User: I'm looking at a 71-residue minibinder against an adenylylsulfate kinase-like kinase from Halobacteria. How does the starting design sit?

Target sequence: MILVICGPPGAGKTTIATALADRLAARGEAVSLHHSDAFSSRTYEQLSNRARADPTDELTIVDGTFYKRHWQTQFRTLEDVRFVHVTASLETCLERNRTRAAPINEQGVHVVYREFAEPDAALEIDTDDCAVETAVDRIEDALEAWGWLADDA

Starting binder: QKFTSESFRLVLAYLDKHFVNKNPTDEQYKELARLIIENTPDPPWLVKLFGQDIDEETLQRLKKVVKELQQ

Co-folded model of the target and the binder:
């Protein structure tokens, strides 16, 4: 089971992905988390290979922008893949980028934001409208509704 | 501003046409490097972004050519 958390730089996807993985691990779920920024070349090919290597009956969380259509398509060829699209306004993305430890060039924030291919996501989260904890709650509820969480009854 | 989403699209189109799953010529490396320098205030960042779609050998060669053209 592969959960892709995608969105523009500064929308909060990495924060949400990390918080989700931590919460699920704390409740005893077997979870893997992979970040696109672990790779410097052929990034989404390597990310796909890592996700495919994980146990299919466990949850894999993947964090990356996925702004190009061909990266989204590549992942949709894997089995049991669903996208969560994490967004915020461009101004919020720019502001959050300016205040993080390693800001990217603002041209990159503008370009990725405007060139973002629609991911046809199973869940949309706007972080202008909700806190990280609320976003994680919504994703967890979706995972339960999809039957992707183990039953601890 | 000379750094618009239209100018960035031109650089991406060149990357997609000649570099992604391709074997670029020496002249194509120089042309992409020139396009990068002309269309971003931060050439190292844009080269890093392109790494997402090209192999390590190609990426390292592109970095070298960009650095050479910047003197």
């Amino acid at each position: 089971m592969i959960l892709v958390i995608c969105g523009p730089p500064g929308a909060g996807k990495t924060t949400i992905a990390t918080a989700l993985a931590d919460r699920l691990a704390a409740r005893g779920e077997a979870v893997s988390l992979h970040h696109s920024d672990a790779f410097s070349s052929r990034t989404y090919e390597q990310l796909s290979n890592r996700a495919r290597a994980d146990p299919t009956d466990e949850l894999t969380i993947v964090d990356g922008t996925f702004y190009k259509r061909h990266w989204q398509t590549q992942f949709r060829t894997l089995e049991d893949v669903r996208f969560v699209h994490v967004t915020a306004s461009l101004e919020t993305c720019l502001e959050r980028n300016r205040t993080r430890a390693a800001p990217i060039n603002e041209q990159g924030v503008h370009v990725v934001y405007r060139e973002f291919a629609e991911p046809d996501a199973a869940l949309e989260i706007d972080t202008d409208d909700c806190a990280v904890e609320t976003a994680v709650d919504r994703i967890e509820d979706a995972l339960e509704a999809w039957g992707w969480l183990a039953d601890d009854a | 501003q000379k750094f618009t989403s239209e100018s960035f699209r031109l650089v991406l189109a060149y990357l997609d046409k000649h570099f992604v799953n391709k074997n670029p010529t020496d002249e194509q490396y120089k042309e992409l490097a020139r396009l990068i320098i002309e269309n971003t205030p931060d050439p190292p960042w844009l080269v890093k972004l392109f790494g997402q779609d090209i192999d390590e050998e190609t990426l390292q060669r592109l970095k070298k050519v960009v650095k050479e053209l910047q003197q």

Model: Every structure and outcome here is computed, and none is measured. The binder's F3 and first-helix F8 and R9 meet the target helix bearing Q107, V111 and E115. Binder N39 and T40 hydrogen-bond to Q107, and W45 lies against target N105, Q107 and G108. Binder residues 51–56 run along target S41–T43 and reach K68, H70 and W71. Each variant is compared with the working design, the best so far.

User: Does F19L damage binding?

Model: It doesn't; predicted binding is stable. This first-helix position stays off the target with either side chain. New contacts elsewhere, including binder L12 against target V111, bring no clear gain, so F19 stays.

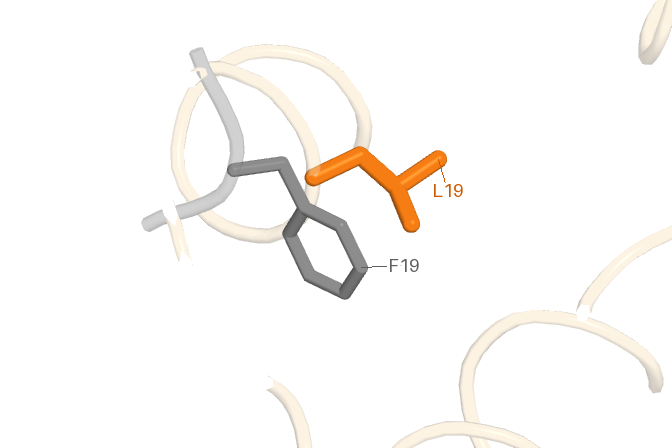
F19L, with no target residue near enough to draw; close-ups show old side chains gray, new ones orange and target residues blue. Each close-up shows one of several predicted models, with close polar atoms joined by dashes; some don't hold up in repeat predictions, and the text doesn't count them.

User: Do N39H and P41L make the association less stable?

Model: Yes, far less stable in the model. Second-helix N39 loses its backbone hydrogen bond to target Q107, loop position 41 loses its faint touch there, and neighboring T40 also lets go. Replacing a rigid proline may reshape the loop, but neither swap is isolated. Both are dropped.

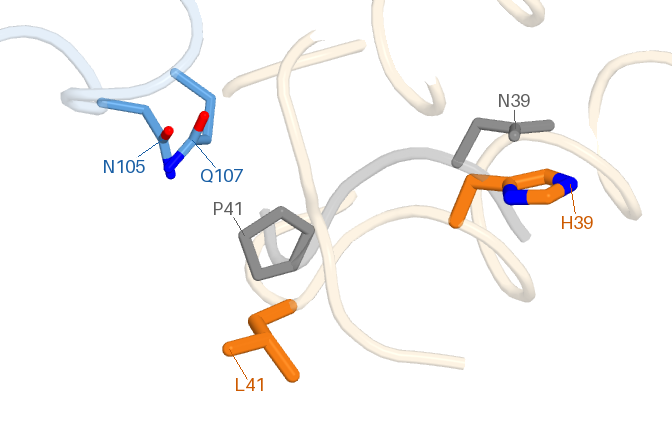
N39H and P41L with target N105 and Q107.

User: Is the L49V variant a better binder than the working design?

Model: No, it's predicted to be poorer. Third-helix L49 grazes target Y67, and valine loses that contact. Shorter reach and a weaker taste for helices may both matter in this setting. Leucine stays.

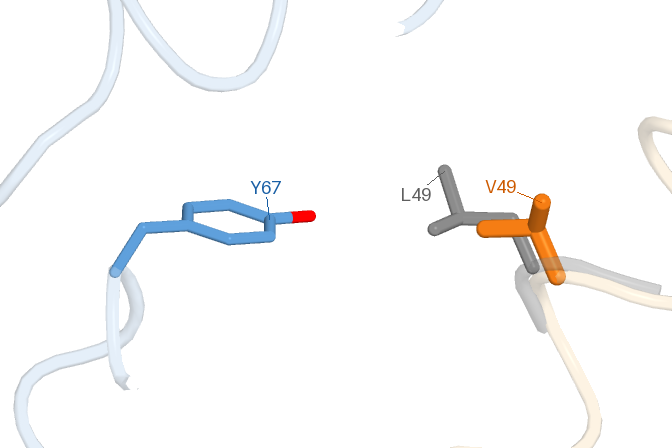
L49V with target Y67.

User: Would G51Y, D55W and E56S make the binder better?

Model: Probably not; it looks far worse, with no reliable placement on the target. From the third helix to the fourth, G51 had paired backbones with target R42, D55 rested against R42, and E56 hydrogen-bonded to target S41. Bulky rings may crowd this stretch, though the swaps can't be separated. None is kept.

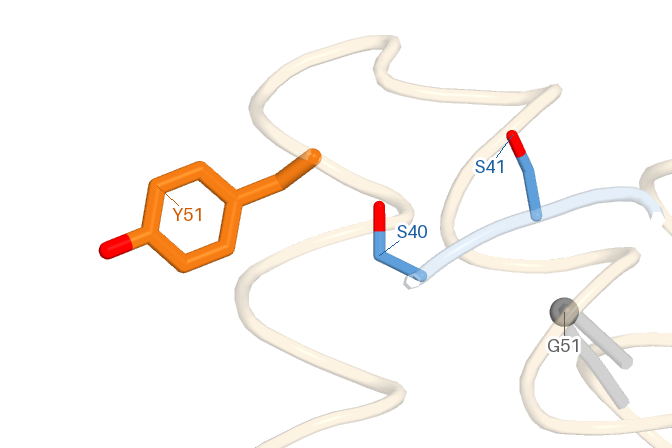
G51Y overlaid on the earlier pose, with target S40 and S41.

User: With N39T, would you call the binder stronger or weaker?

Model: Stronger, by prediction, and it becomes the working design. Threonine gives up the backbone bond to target Q107, so that bond is dispensable. Meanwhile binder W45 gains a hydrogen bond to Q107, and F3 and F8 settle against target V111 and E115 respectively. The benefit seems indirect, perhaps a shift in seating.

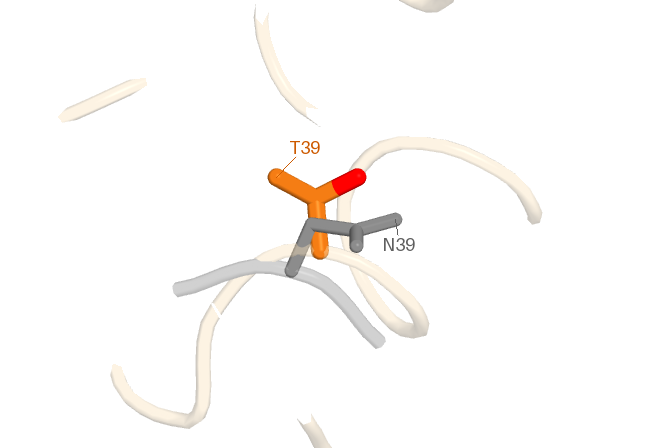
N39T, with no target residue close enough to show.

User: L12E with F50L: good idea or bad idea for binding?

Model: Good idea; predicted affinity rises, and both carry forward. First-helix L12 was lying against target K68, and glutamate keeps that contact while adding a salt bridge. Third-helix position 50 stays off the target, and binder Q52 gains backbone pairing with target R42. An acid suits a neighboring lysine, but the credit belongs to the pair.

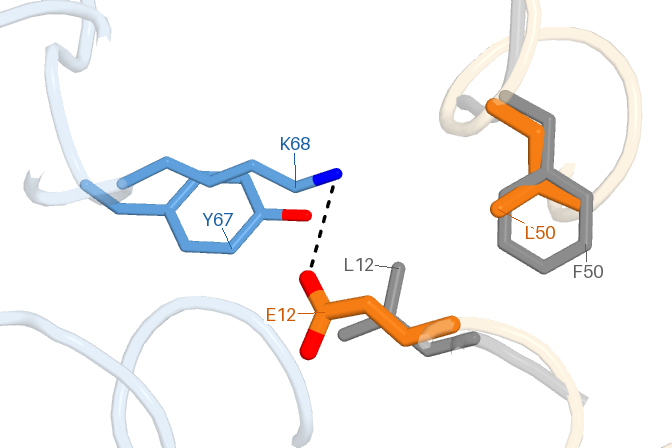
L12E and F50L with target Y67 and K68.

User: Assess whether T40A with D42Y damages binding.

Model: It does; modelled binding suffers badly. In the loop before the third helix, alanine cannot make T40's hydrogen bond to target Q107, and tyrosine only brushes target N105, which D42 had hydrogen-bonded. Binder L49 also leaves target Y67. The loop may need a polar anchor, and both swaps are rejected.

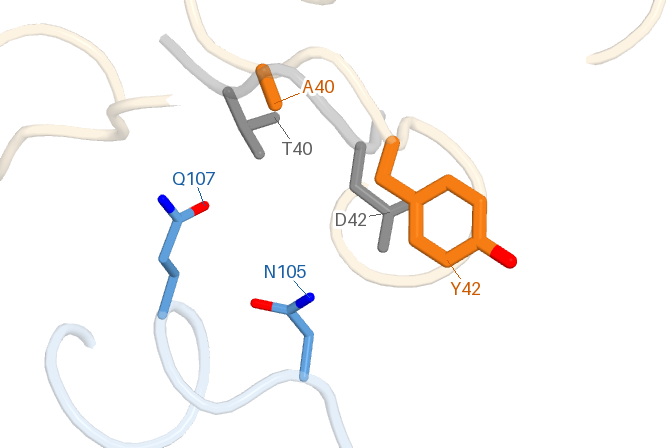
D42Y and T40A with target N105 and Q107.

User: Do E12G, D42L and D55L destabilize the association?

Model: Yes, severely by prediction; no dependable binding position emerges. The binder loses acids that had formed salt bridges to target K68 and R42 and the hydrogen bond to N105. Glycine could also loosen the first helix. Blame can't be divided, and the working design stands.

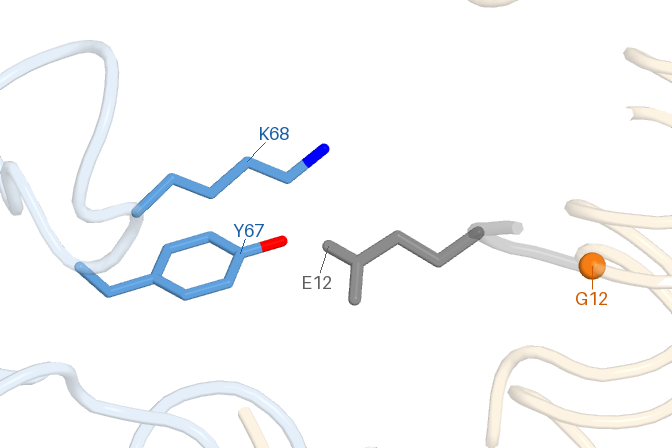
E12G superimposed on the earlier pose, with target Y67 and K68.

User: Is the variant with K2I, V11I and H18N a better binder?

Model: No, they're predicted to be on par. These positions, in the opening loop and first helix, make no lasting target contact before or after. Binder G51 loses its pairing with target R42 at no evident cost. The swaps aren't adopted.

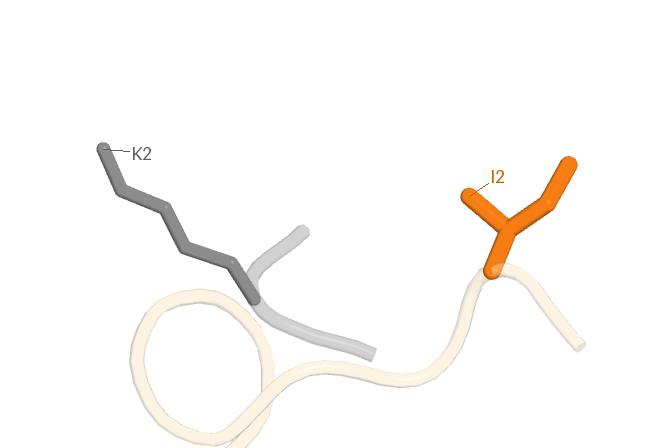
K2I, with the old binder overlaid on the new pose and no target residue in range.

User: Would G51A and D55E improve the binder?

Model: Probably not; it looks unchanged. Alanine preserves the backbone pairing with target R42, and glutamate preserves the salt bridge to it, although binder Q52 loses its own R42 pairing. Conservative changes seem tolerated here, but neither is kept.

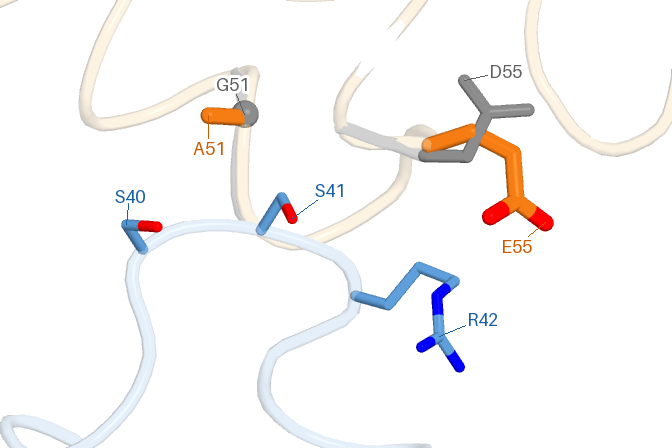
G51A and D55E with target S40, S41 and R42.

User: Would K2I, F3M and F19L give a stronger or weaker binder?

Model: Stronger, as modelled, and this becomes the working design. The opening loop, lately without firm contact, now engages: I2 lies against target H110, M3's backbone hydrogen-bonds to target Q107 and R114, and Q1's to Q107. L19 remains away, while binder T40 and G51 lose their hydrogen bonds. Flexible methionine may let the loop lie closer. The other swaps appeared earlier in neutral variants, but F3M is never tested alone.

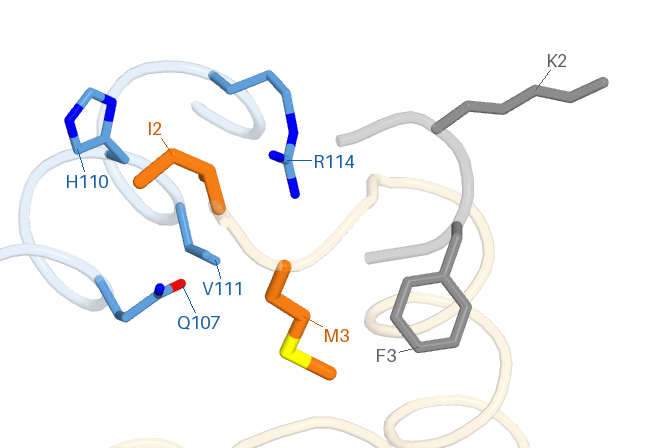
F3M and K2I, the old binder overlaid on the new pose, with target Q107, H110, V111 and R114.

User: D42E plus L49V: good idea or bad?

Model: Neither, really; predicted binding holds steady. Glutamate keeps the hydrogen bond to target N105. L49 now sits against target Y67 and V112, whereas valine only skims Y67. Binder F8 moves against Y67, which might explain why valine costs less than before. Neither swap carries forward.

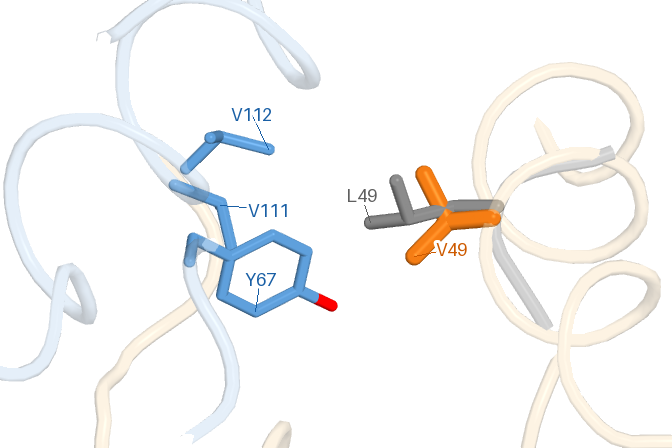
L49V with target Y67, V111 and V112.

User: Do S5T and F8V damage binding?

Model: They do; computed binding suffers. In the first helix, S5 hydrogen-bonded to target R114 and E115, and threonine keeps the R114 bond but not the other, while leaning on V111. Valine retains F8's contact with V111 but misses E115. The opening loop also loses much of its hold. These branched side chains may fit the helix poorly, and both are discarded.

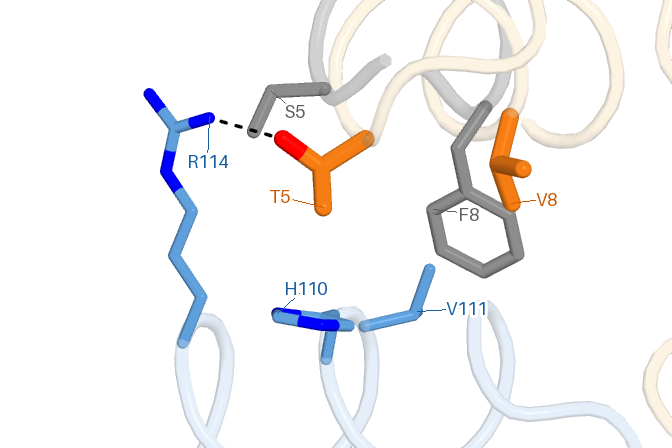
S5T and F8V, the old binder overlaid on the new pose, with target H110, V111 and R114.

User: Does F8Y make the association less stable?

Model: No, predicted stability is about the same. The ring still covers target V111 and E115, and its hydroxyl can account for a new hydrogen bond to target Y67. The ring seems to matter more than the extra bond, and F8 stays.

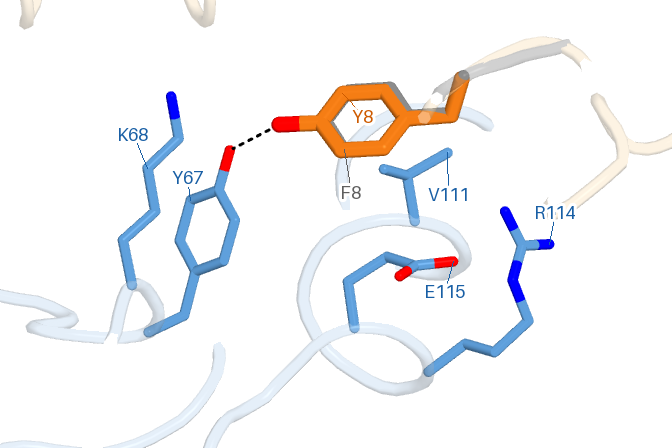
F8Y with target Y67, K68, V111, R114 and E115.

User: Does the T4Y and D42Q variant beat the working design?

Model: No, it's predicted to be far poorer, and cannot be placed with confidence. Opening-loop T4 had lightly touched target R114, and D42 had hydrogen-bonded to target N105. Tyrosine may crowd the loop, or glutamine may suit N105 poorly; the pair leaves that unresolved. Both are dropped.

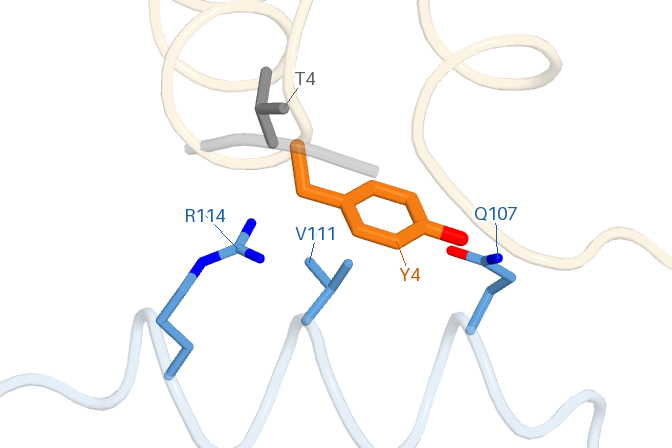
T4Y overlaid on the earlier pose, with target Q107, V111 and R114.

User: Would D42S, Q52E and D53Q make the binder better?

Model: Probably not; it looks much the same. Serine still hydrogen-bonds to target N105. In the third helix, E52 keeps its hold on target T43 and W71, while backbone pairing with target R42 passes to binder G51. Q53 rests against target K68 and W71 without aspartate's salt bridge or hydrogen bonds, so contact alone may suffice. Nothing is adopted.

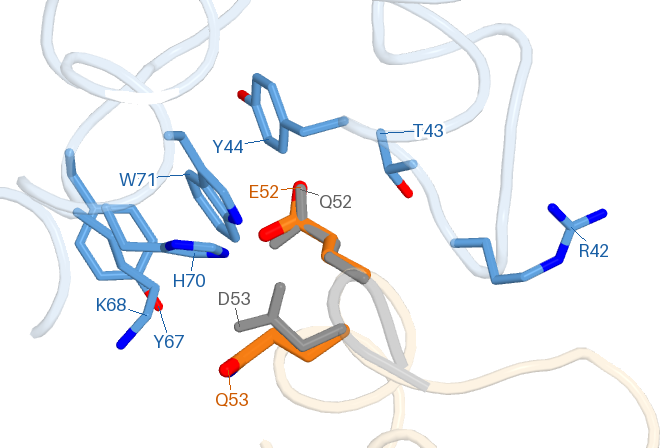
Q52E and D53Q with target R42, T43, Y44, Y67, K68, H70 and W71.

User: Stronger or weaker with M3F, E12Q and W45F?

Model: Much weaker, by prediction. F3 lies against target Q107 and V111 but loses the backbone bond to Q107, and Q12 trades the salt bridge with target K68 for a hydrogen bond. At third-helix position 45, the smaller ring no longer reaches V111, and binder L49 leaves target Y67 and V112. Thinner hydrophobic contact is a plausible cause, though not isolated. All are rejected.

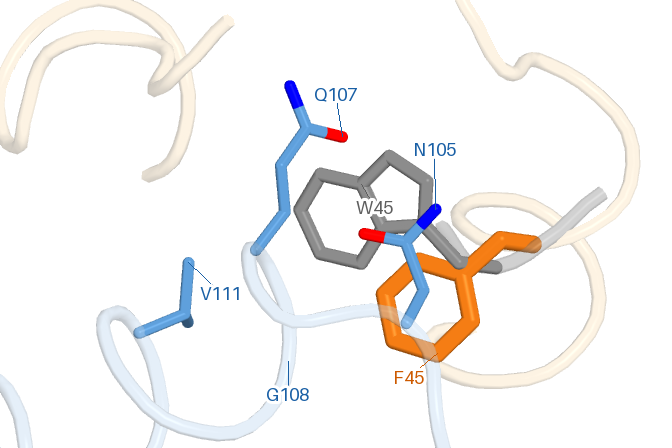
W45F with target N105, Q107, G108 and V111.

User: D53M: good idea or bad for binding?

Model: Neither; expected binding holds steady. Methionine gives up the salt bridge to target K68 and hydrogen bonds to H70 and W71, yet lies against K68 and W71. As with glutamine, covering that surface appears to compensate. D53 stays.

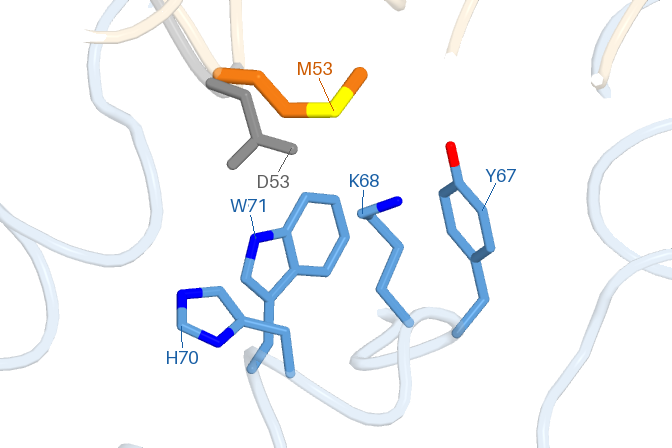
D53M with target Y67, K68, H70 and W71.

User: Assess whether E12M damages binding.

Model: It doesn't; predicted binding is stable. Methionine only grazes target K68, while binder F8 gains contact with target Y67. The salt bridge therefore looks optional, which cautions against crediting it for the earlier gain. E12 stays.

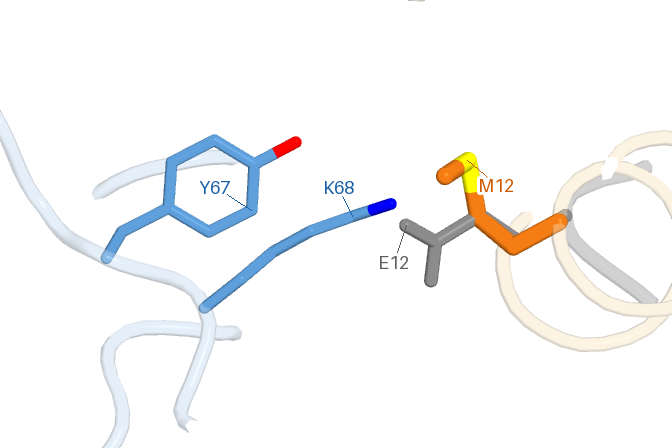
E12M with target Y67 and K68.

User: Which design is best overall, and what does this target want?

Model: The best carries K2I, F3M, L12E, F19L, N39T and F50L, and is predicted to bind far better than the start.

Final binder: QIMTSESFRLVEAYLDKHLVNKNPTDEQYKELARLIIETTPDPPWLVKLLGQDIDEETLQRLKKVVKELQQ

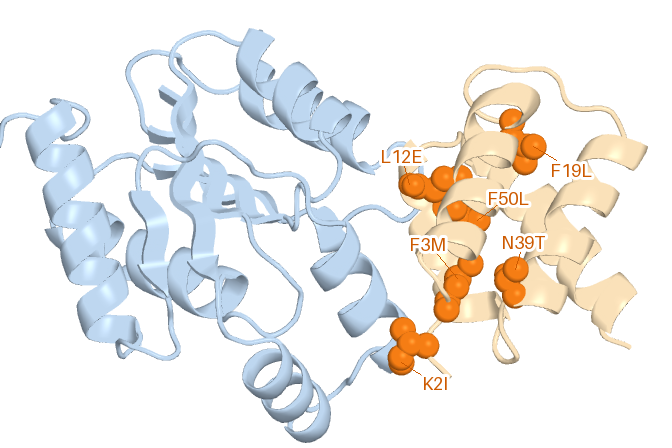
The final complex, target pale blue and binder pale orange, with side chains changed from the start as orange spheres.

The predictions favor hydrophobic cover around target G108, V111, V112 and Y67: an aromatic ring at binder position 8, tryptophan at 45 and preferably leucine at 49. They favor an opening loop, with I2 and M3, lying along target Q107, H110 and R114, followed by S5 and R9 as polar partners for E115. Binder position 42 should hydrogen-bond to target N105, as aspartate, glutamate and serine can.

Binder residues 51–56 should preserve backbone pairing with target R42 and T43 and contact with W71, with a small residue at 51 and an acid at 55. Either salt bridge to target K68, from binder 12 or 53, can go individually.

The predictions disfavor variants that add bulky rings at binder 4, 42, 51 or 55, shrink 8 or 45, replace P41, or strip several acids at once. Those warnings all come from combined swaps, so they mark risky regions without convicting any single residue.